Editing a minibinder against a pyrimidine dimer DNA glycosylase

The target is a pyrimidine dimer DNA glycosylase from unclassified Caudoviricetes: MTRINVVPASDLSQKELGGEWKELPRTFTLIKARVAKGQLPCDIKAPSEYVLGKGHVMFFFTRVKYLVDRYTELCNEMLNRGYKPNLEMFNDIIDDVESCIPLAWWGDYTPTASAIEMNVQRMIDNGTR

The starting binder, our first template, has 76 residues: MSPEELRIYFAVISQYFSVLRMIENNEDPEEAMRLLEILLKALNFISADDPEEEARINYYKRKITEHLEALRKRSQ

A model of the two together, with the target as the first chain:
């Protein structure tokens, strides 16, 4: 199961949506822990592009703006499907980002065609598509 | 909050973070002010169902107002 997808949340299967929605908060916790240790964005040794193996989550450690937007998109898709997103969890994550994660980590990301194709192929290979 | 109001809430919070990045990078303070005013108005369309929701909505209204005041002082 891919931990962080880059296809639209509306394209996710129910299993993929639930999995990513459940796992994405952990990425914020990992970033917060790195910040608490005094690390800076330049200390993060991550791939230069979206990958599915080693460095998959670390690629996003300096792209907190993307992660906030992604989590928001997942919550909106939950609403679209008639589910009730956990508002308390959303607010806790946003509080942590605002109070604990310096703006230098708030990078953005626009998925490339290559990243999207890679993500879709993994879903096919996993049998969730 | 109703599902529609939650969509507004999520959109406001996401865009609020985008505007904070603009302010920190000193990109376009007049555009940042316009966006913040839009977000503040959008929060006025949300009716809280309980005190916790009301406190969260009021918290962001206050934060947005503080940023607007700071930006307005810089433009004087």
């Amino acid at each position: 199961m891919t931990r962080i997808n880059v296809v639209p949340a509306s394209d996710l299967s129910q299993k993929e949506l639930g999995g990513e929605w459940k796992e994405l908060p952990r990425t914020f916790t990992l970033i917060k822990a790195r910040v608490a240790k005094g690390q800076l964005p330049c200390d993060i040794k991550a791939p230069s592009e979206y990958v599915l193996g080693k460095g998959h989550v670390m690629f996003f450690f300096t792209r907190v703006k993307y992660l906030v937007d992604r989590y928001t998109e997942l919550c909106n898709e939950m609403l679209n499907r008639g589910y009730k997103p956990n508002l308390e969890m959303f607010n806790d994550i946003i509080d942590d980002v605002e109070s604990c994660i310096p703006l230098a980590w708030w990078g953005d990301y626009t998925p490339t065609a290559s990243a999207i194709e890679m993500n879709v192929q993994r879903m096919i290979d996993n049998g969730t598509r | 909050m109703s599902p529609e109001e939650l969509r507004i809430y999520f959109a406001v919070i996401s865009q609020y973070f985008s505007v904070l990045r603009m302010i920190e990078n000193n990109e376009d303070p007049e555009e940042a002010m316009r966006l913040l005013e839009i977000l503040l108005k959008a929060l006025n369309f949300i009716s809280a169902d309980d005190p916790e929701e009301e406190a969260r909505i009021n918290y962001y209204k206050r934060k947005i107002t503080e940023h607007l005041e700071a930006l307005r002082k810089r433009s004087q």

All structures and binding outcomes here are computed predictions, not measurements.

Does the binder variant with L6Y, Y9F and F17Y bind the target less or more avidly than the template? Far less avidly, by prediction. In the binder's first helix, L6 rests on target L79 and L87, Y9 hydrogen-bonds to target N91, and F17 lies against target I94, V97, E98 and W106. The variant cannot be placed reliably on the target. Losing the Y9 hydroxyl may matter, but the edits cannot be judged separately.

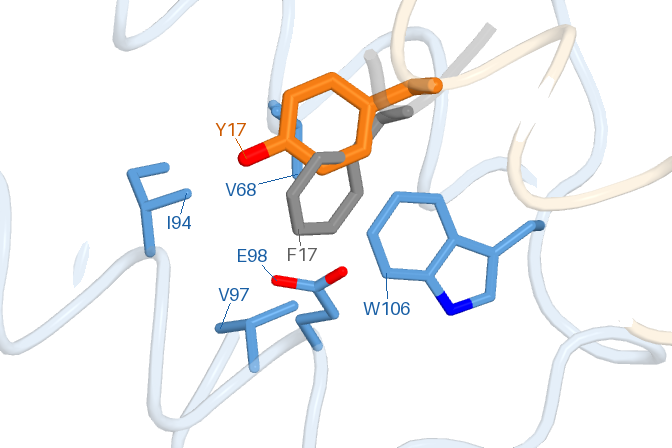
F17Y is shown with target V68, I94, V97, E98 and W106, with the old side chain gray, the new one orange and target residues blue. These views use one predicted model apiece and draw its polar contacts as dashes; a bond that most other predictions lack is treated as absent in the text.

Are Y16W, F17K and Y59W expected to increase the binder's affinity? No; a large decrease is expected. The edits remove the hydroxyl that links binder Y16 to target E98, enlarge binder Y59 in the third helix, and put a charge where F17 meets a mostly hydrophobic patch. Any of these could explain why no convincing complex emerges.

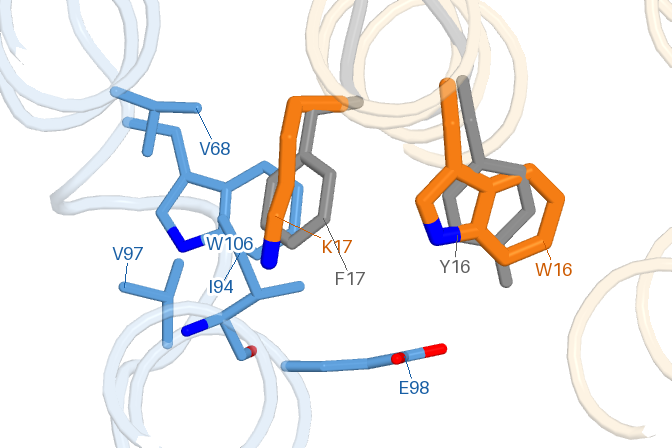
F17K and Y16W are overlaid on the template's pose near target I94, V97, E98 and W106.

Is the Y60F variant an improvement over the template? No, it is predicted to be a long step backward. Binder Y60, in the third helix, only grazes target I94, D95 and E98, and phenylalanine still grazes I94 and E98. A polar tip may suit these acidic surroundings, but the small change in contacts does not explain so large a loss.

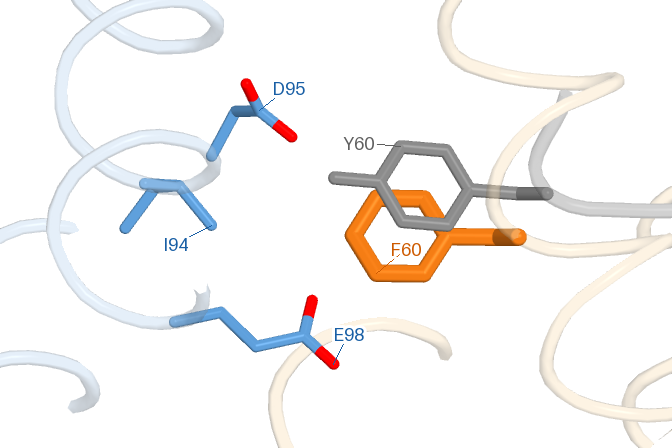
Y60F is shown with target I94, D95 and E98.

May I ask whether S14I is bad news for binding? Yes, the prediction is very bad news. Binder S14, midway along the first helix, hydrogen-bonds to target D69 and touches target T72. Isoleucine is bulkier and cannot make that bond, which may be why, on this template, it leaves the binder without a dependable placement.

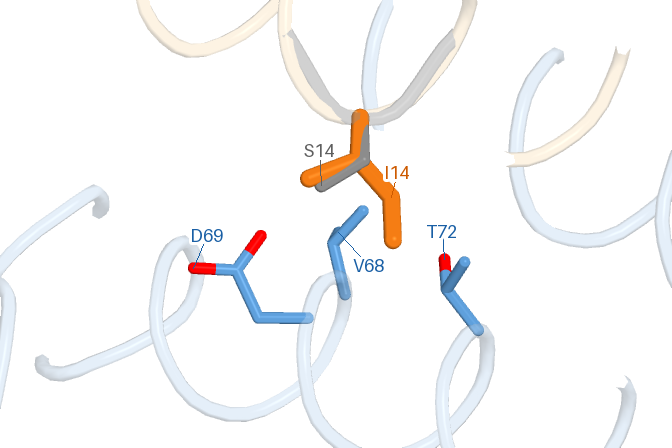
S14I is overlaid on the template's pose near target V68, D69 and T72.

Would you say the variant with R7N, I13G and Y16Q binds less or more avidly? Much less avidly, as modelled. In the template, R7 hydrogen-bonds to target N80, I13 covers target F90 and I94, and Y16 bonds to target E98. Each side chain shrinks, and glycine may also loosen the helix, but the variant's position is too uncertain to show which loss matters.

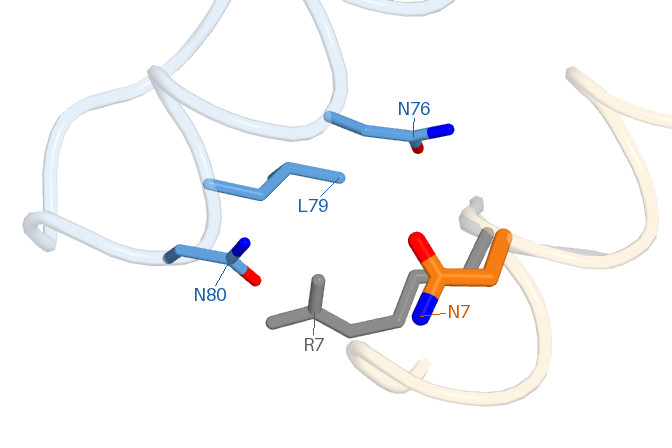
R7N is overlaid on the template's pose near target N76, L79 and N80.

Is R21V expected to increase affinity? Yes, an increase is expected. Binder R21, late in the first helix, lies against target K65 and W106 and hydrogen-bonds to the W106 backbone, whereas valine merely brushes target L103 and W106. Binder I13, F17 and L20 also lose some packing, so the contacts do not explain the gain. One possibility is that removing a positive charge beside target K65 helps. The R21V variant becomes the template.

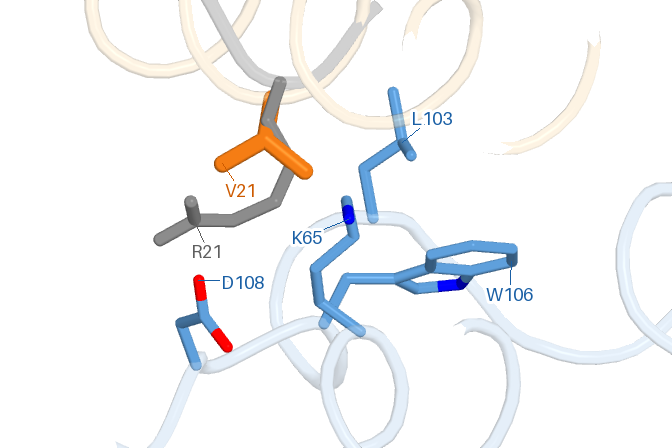
R21V is shown with target K65, L103, W106 and D108.

Does the R56D variant improve on this template? No, it is a predicted step backward. Binder R56, in the third helix, leans on target N91 and forms a salt bridge with target D95. Aspartate hydrogen-bonds to N91, and binder Y60 gains a bond to D95, but these apparently do not make up for the lost charge pair.

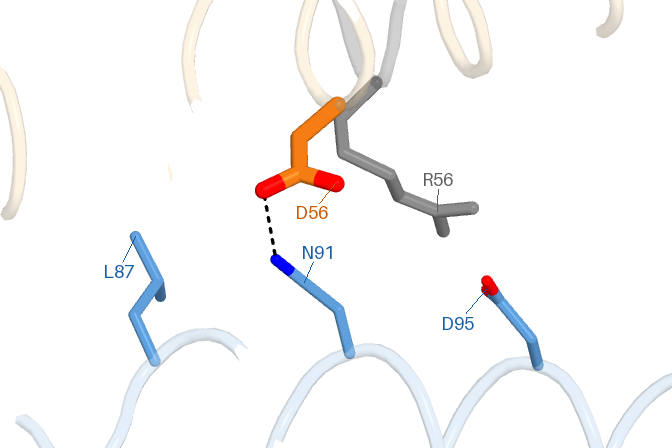
R56D is shown with target L87, N91 and D95.

Are Y9D, V21A and K63S together bad news for binding? Yes, very bad news is predicted. Binder Y9 touches target L87 and bonds to target N91, while binder V21 and K63 make only glancing contact. The variant has no well-defined bound position. A short, charged aspartate replacing the aromatic ring is a plausible culprit, though it is not tested alone.

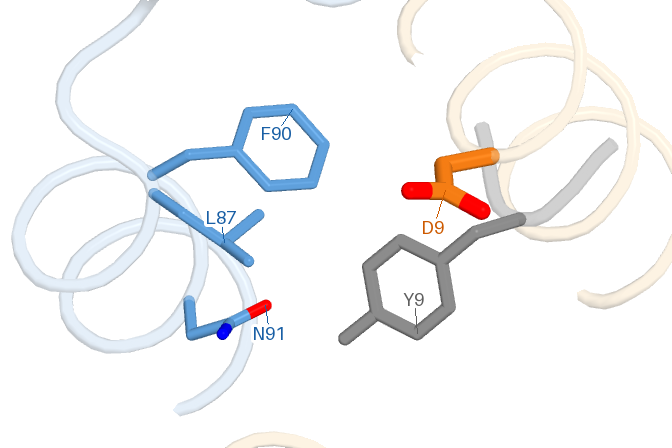
Y9D is overlaid on the template's pose near target L87, F90 and N91.

Can you tell whether the I13Y variant binds less or more avidly? It is computed to bind far less avidly. Binder I13 sits against target F90. Tyrosine keeps that contact, reaches target I94 and hydrogen-bonds to target T72, but binder Y9 loses its hold on target L87. The larger ring may disturb how the first helix sits, despite the added contacts.

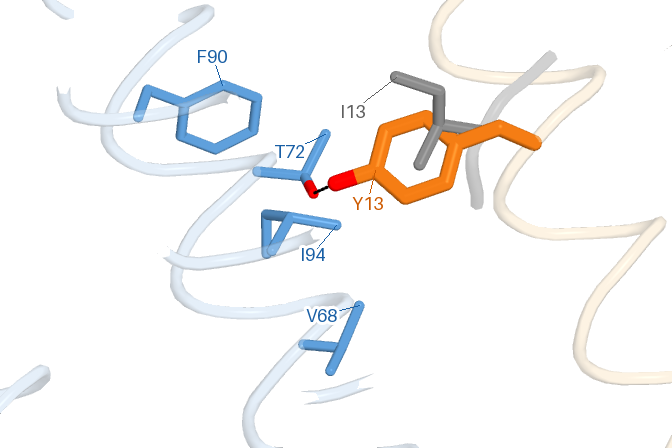
I13Y is shown with target V68, T72, F90 and I94.

Should we expect R56E to increase affinity? No; a steep decrease is expected. Glutamate replaces the salt-bridge partner of target D95 with a like charge, and no trustworthy complex results. Taken with R56D, this suggests that binder position 56 needs its positive charge.

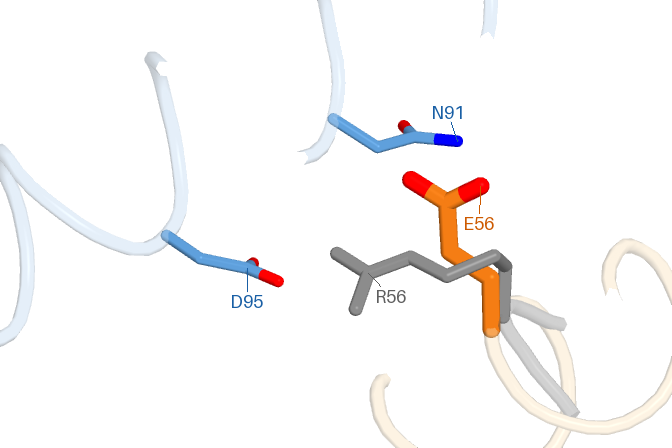
R56E is overlaid on the template's pose near target N91 and D95.

Is the variant with F10A, E53Q and Y59T an improvement? No, it is modelled as a large step backward. Binder F10 nestles among target T72, C75, N76, P85, L87 and F90, binder Y59 bonds to target E98 in this template, and binder E53 just skims target L87. The variant's placement is unreliable. Alanine would leave the F10 site largely empty, although the other edits may share the blame.

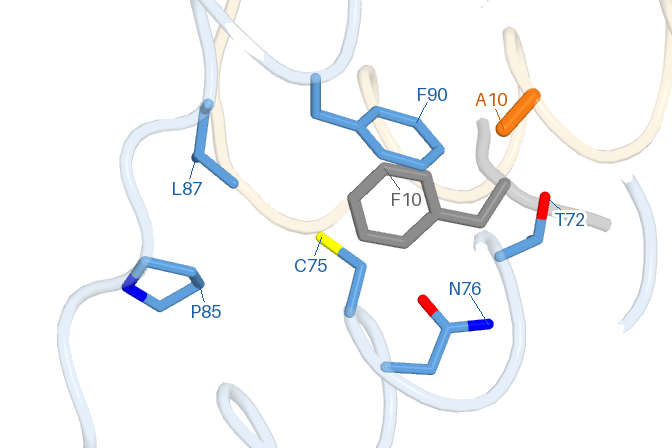
F10A is shown with target T72, C75, N76, P85, L87 and F90.

If you don't mind my asking, is E24Y bad news for binding? No, the prediction is good news. Binder E24, near the end of the first helix, touches target L103. Tyrosine covers both L103 and target A104, and binder V21 settles against target W106. An aromatic ring probably suits this nonpolar patch better than a carboxylate does. E24Y joins R21V in the template.

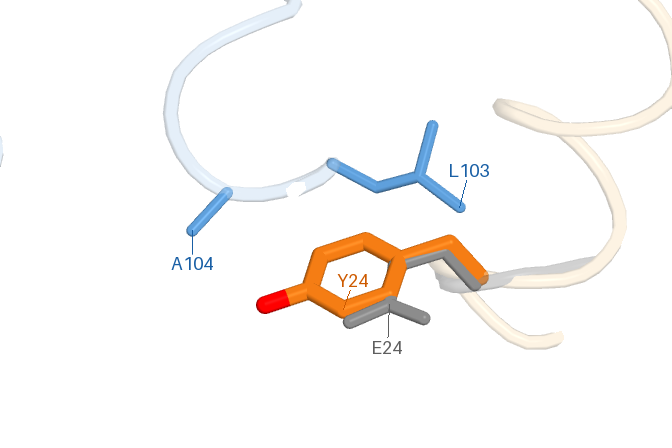
E24Y is shown with target L103 and A104.

Does the R7H variant bind less or more avidly than the template? About equally avidly, by prediction. Histidine keeps the hydrogen bond from binder R7 to target N80, adds one to target N76 and rests against target L79. The extra contacts bring no clear benefit, so the template retains R7.

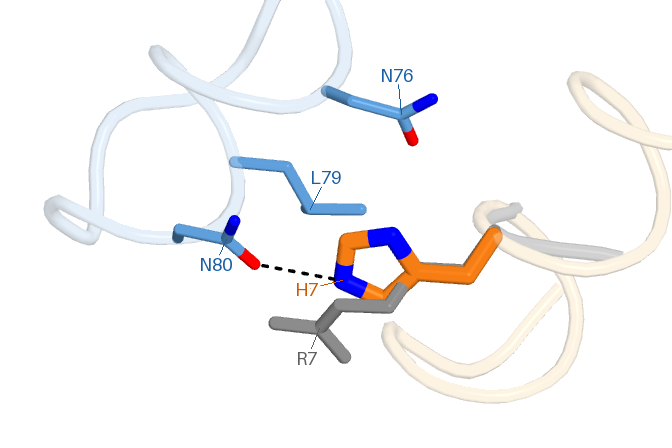
R7H is shown with target N76, L79 and N80.

Are P3W, Y16H and R56Y expected to raise affinity? No; a large drop is expected. Binder W3 reaches target L79 and binder Y56 spreads over target L87, E88 and N91, but the salt bridge to target D95 is gone. Binder positions 16 and 59 also lose their hydrogen bonds to target E98, and binder E52 comes close to the like-charged target E88. The new packing seems a poor trade for those polar interactions.

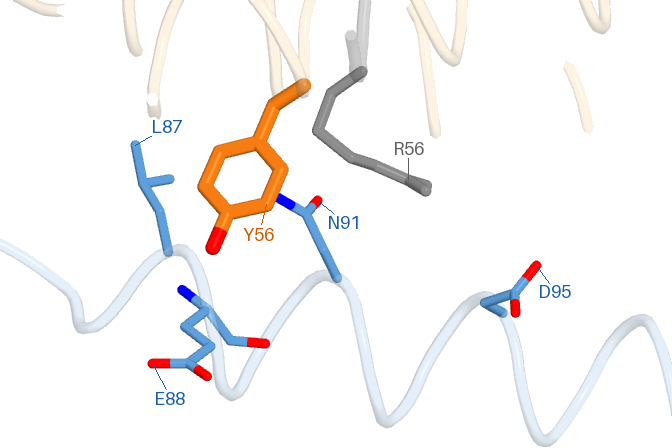
R56Y is shown with target L87, E88, N91 and D95.

Is the F10L variant an improvement for binding? No, it is predicted to be on par. Leucine retains contact with target T72, C75, N76 and F90 but does not reach target P85 or L87. A smaller hydrophobic side chain seems to fill the heart of this site adequately. The template keeps F10.

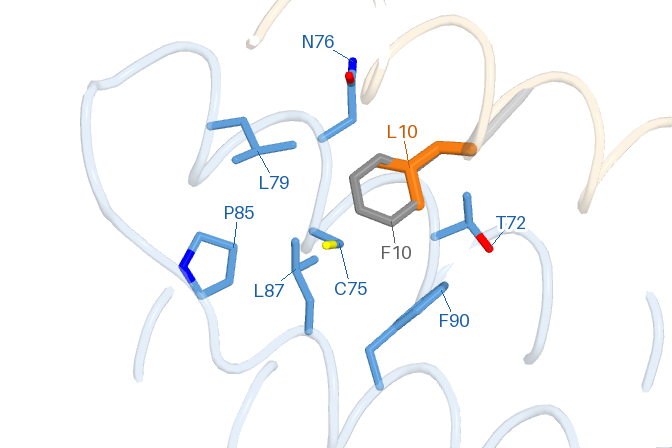
F10L is shown with target T72, C75, N76, P85, L87 and F90.

Might S18V be bad news for binding? Yes, it is bad news as modelled. Binder S18, in the first helix, hydrogen-bonds to target K65, while valine can only lie against it. The lost bond is a likely cause, though binder E52 also moves close to the like-charged target E88.

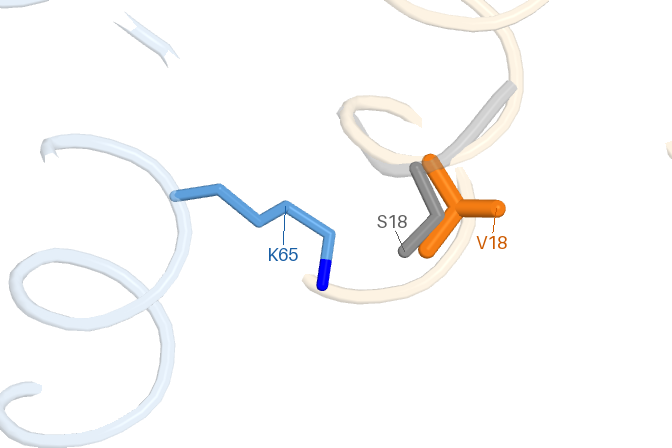
S18V is shown with target K65.

Does the variant with F17Y alone bind less or more avidly than the template? It is computed to bind about equally avidly. The ring still meets target K65, I94, E98 and W106. Its new hydroxyl bonds to E98, but binder Y16 and Y59 lose their own bonds to that residue, so the changes may cancel. F17 stays. This hints that F17Y was not the main trouble when combined with L6Y and Y9F, although the template has since changed.

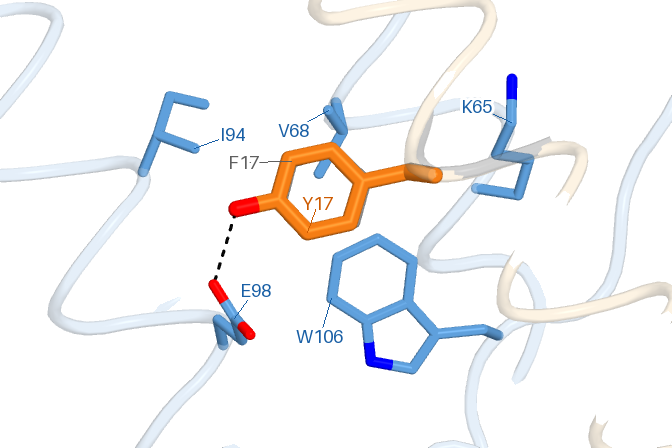
F17Y is shown with target K65, V68, I94, E98 and W106.

Are S14I, E52Y and Y60R expected to increase affinity? Yes, an increase is expected. Binder I14 trades the hydrogen bond to target D69 for packing against target D69 and T72. In the third helix, Y52 lies against target E88 and bonds to target N91, where glutamate had no lasting contact. Binder R60 turns a glancing touch into salt bridges with target D95 and E98, and binder K63 now pairs with E98 too, while binder L6 and R7 lose contacts. Since S14I alone did badly on an earlier template, better charge matching may drive the gain, but no edit is isolated here. All three are carried forward.

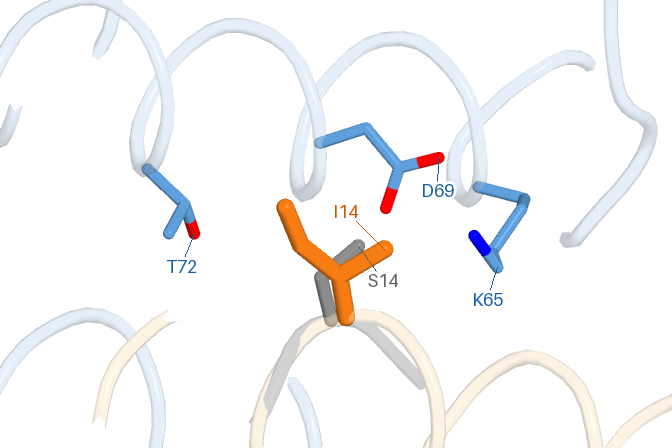
S14I is shown with target K65, D69 and T72.

The best design overall carries S14I, R21V, E24Y, E52Y and Y60R. Its interface is modelled with confidence, and it is predicted to bind far better than the start: MSPEELRIYFAVIIQYFSVLVMIYNNEDPEEAMRLLEILLKALNFISADDPYEEARINYRKRKITEHLEALRKRSQ

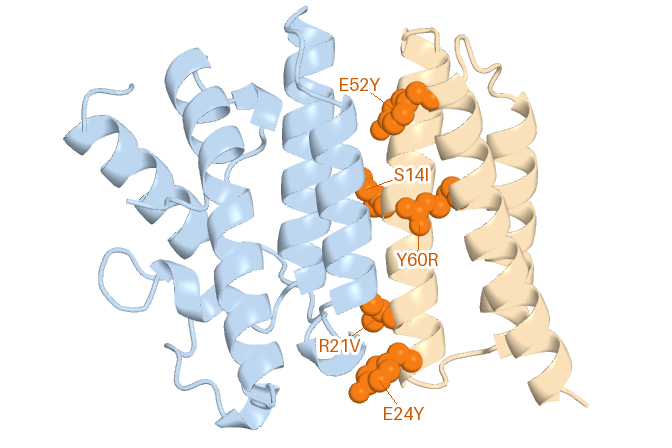
The whole final complex is shown with the target pale blue, the binder pale orange and side chains that differ from the start as orange spheres.

Along the binder's first helix, the predictions favor a hydrophobic stripe: phenylalanine or leucine at 10 against target C75 and F90, isoleucine over tyrosine at 13, an aromatic ring at 17 against target I94 and W106, valine over arginine at 21, and tyrosine at 24 on target L103 and A104. Beside it, they favor keeping the hydrogen bonds from binder Y9, Y16 and S18 to target N91, E98 and K65, respectively, though of these only S18 is tested alone. Isoleucine at binder position 14 appears to depend on the edits around it.

Along the third helix, the predictions favor positive side chains at 56, 60 and 63 facing target D95 and E98, accompanied by tyrosine at 52. They disfavor an acid at binder position 56, phenylalanine at 60, and added packing that costs the binder its polar grip on this acidic stretch of the target.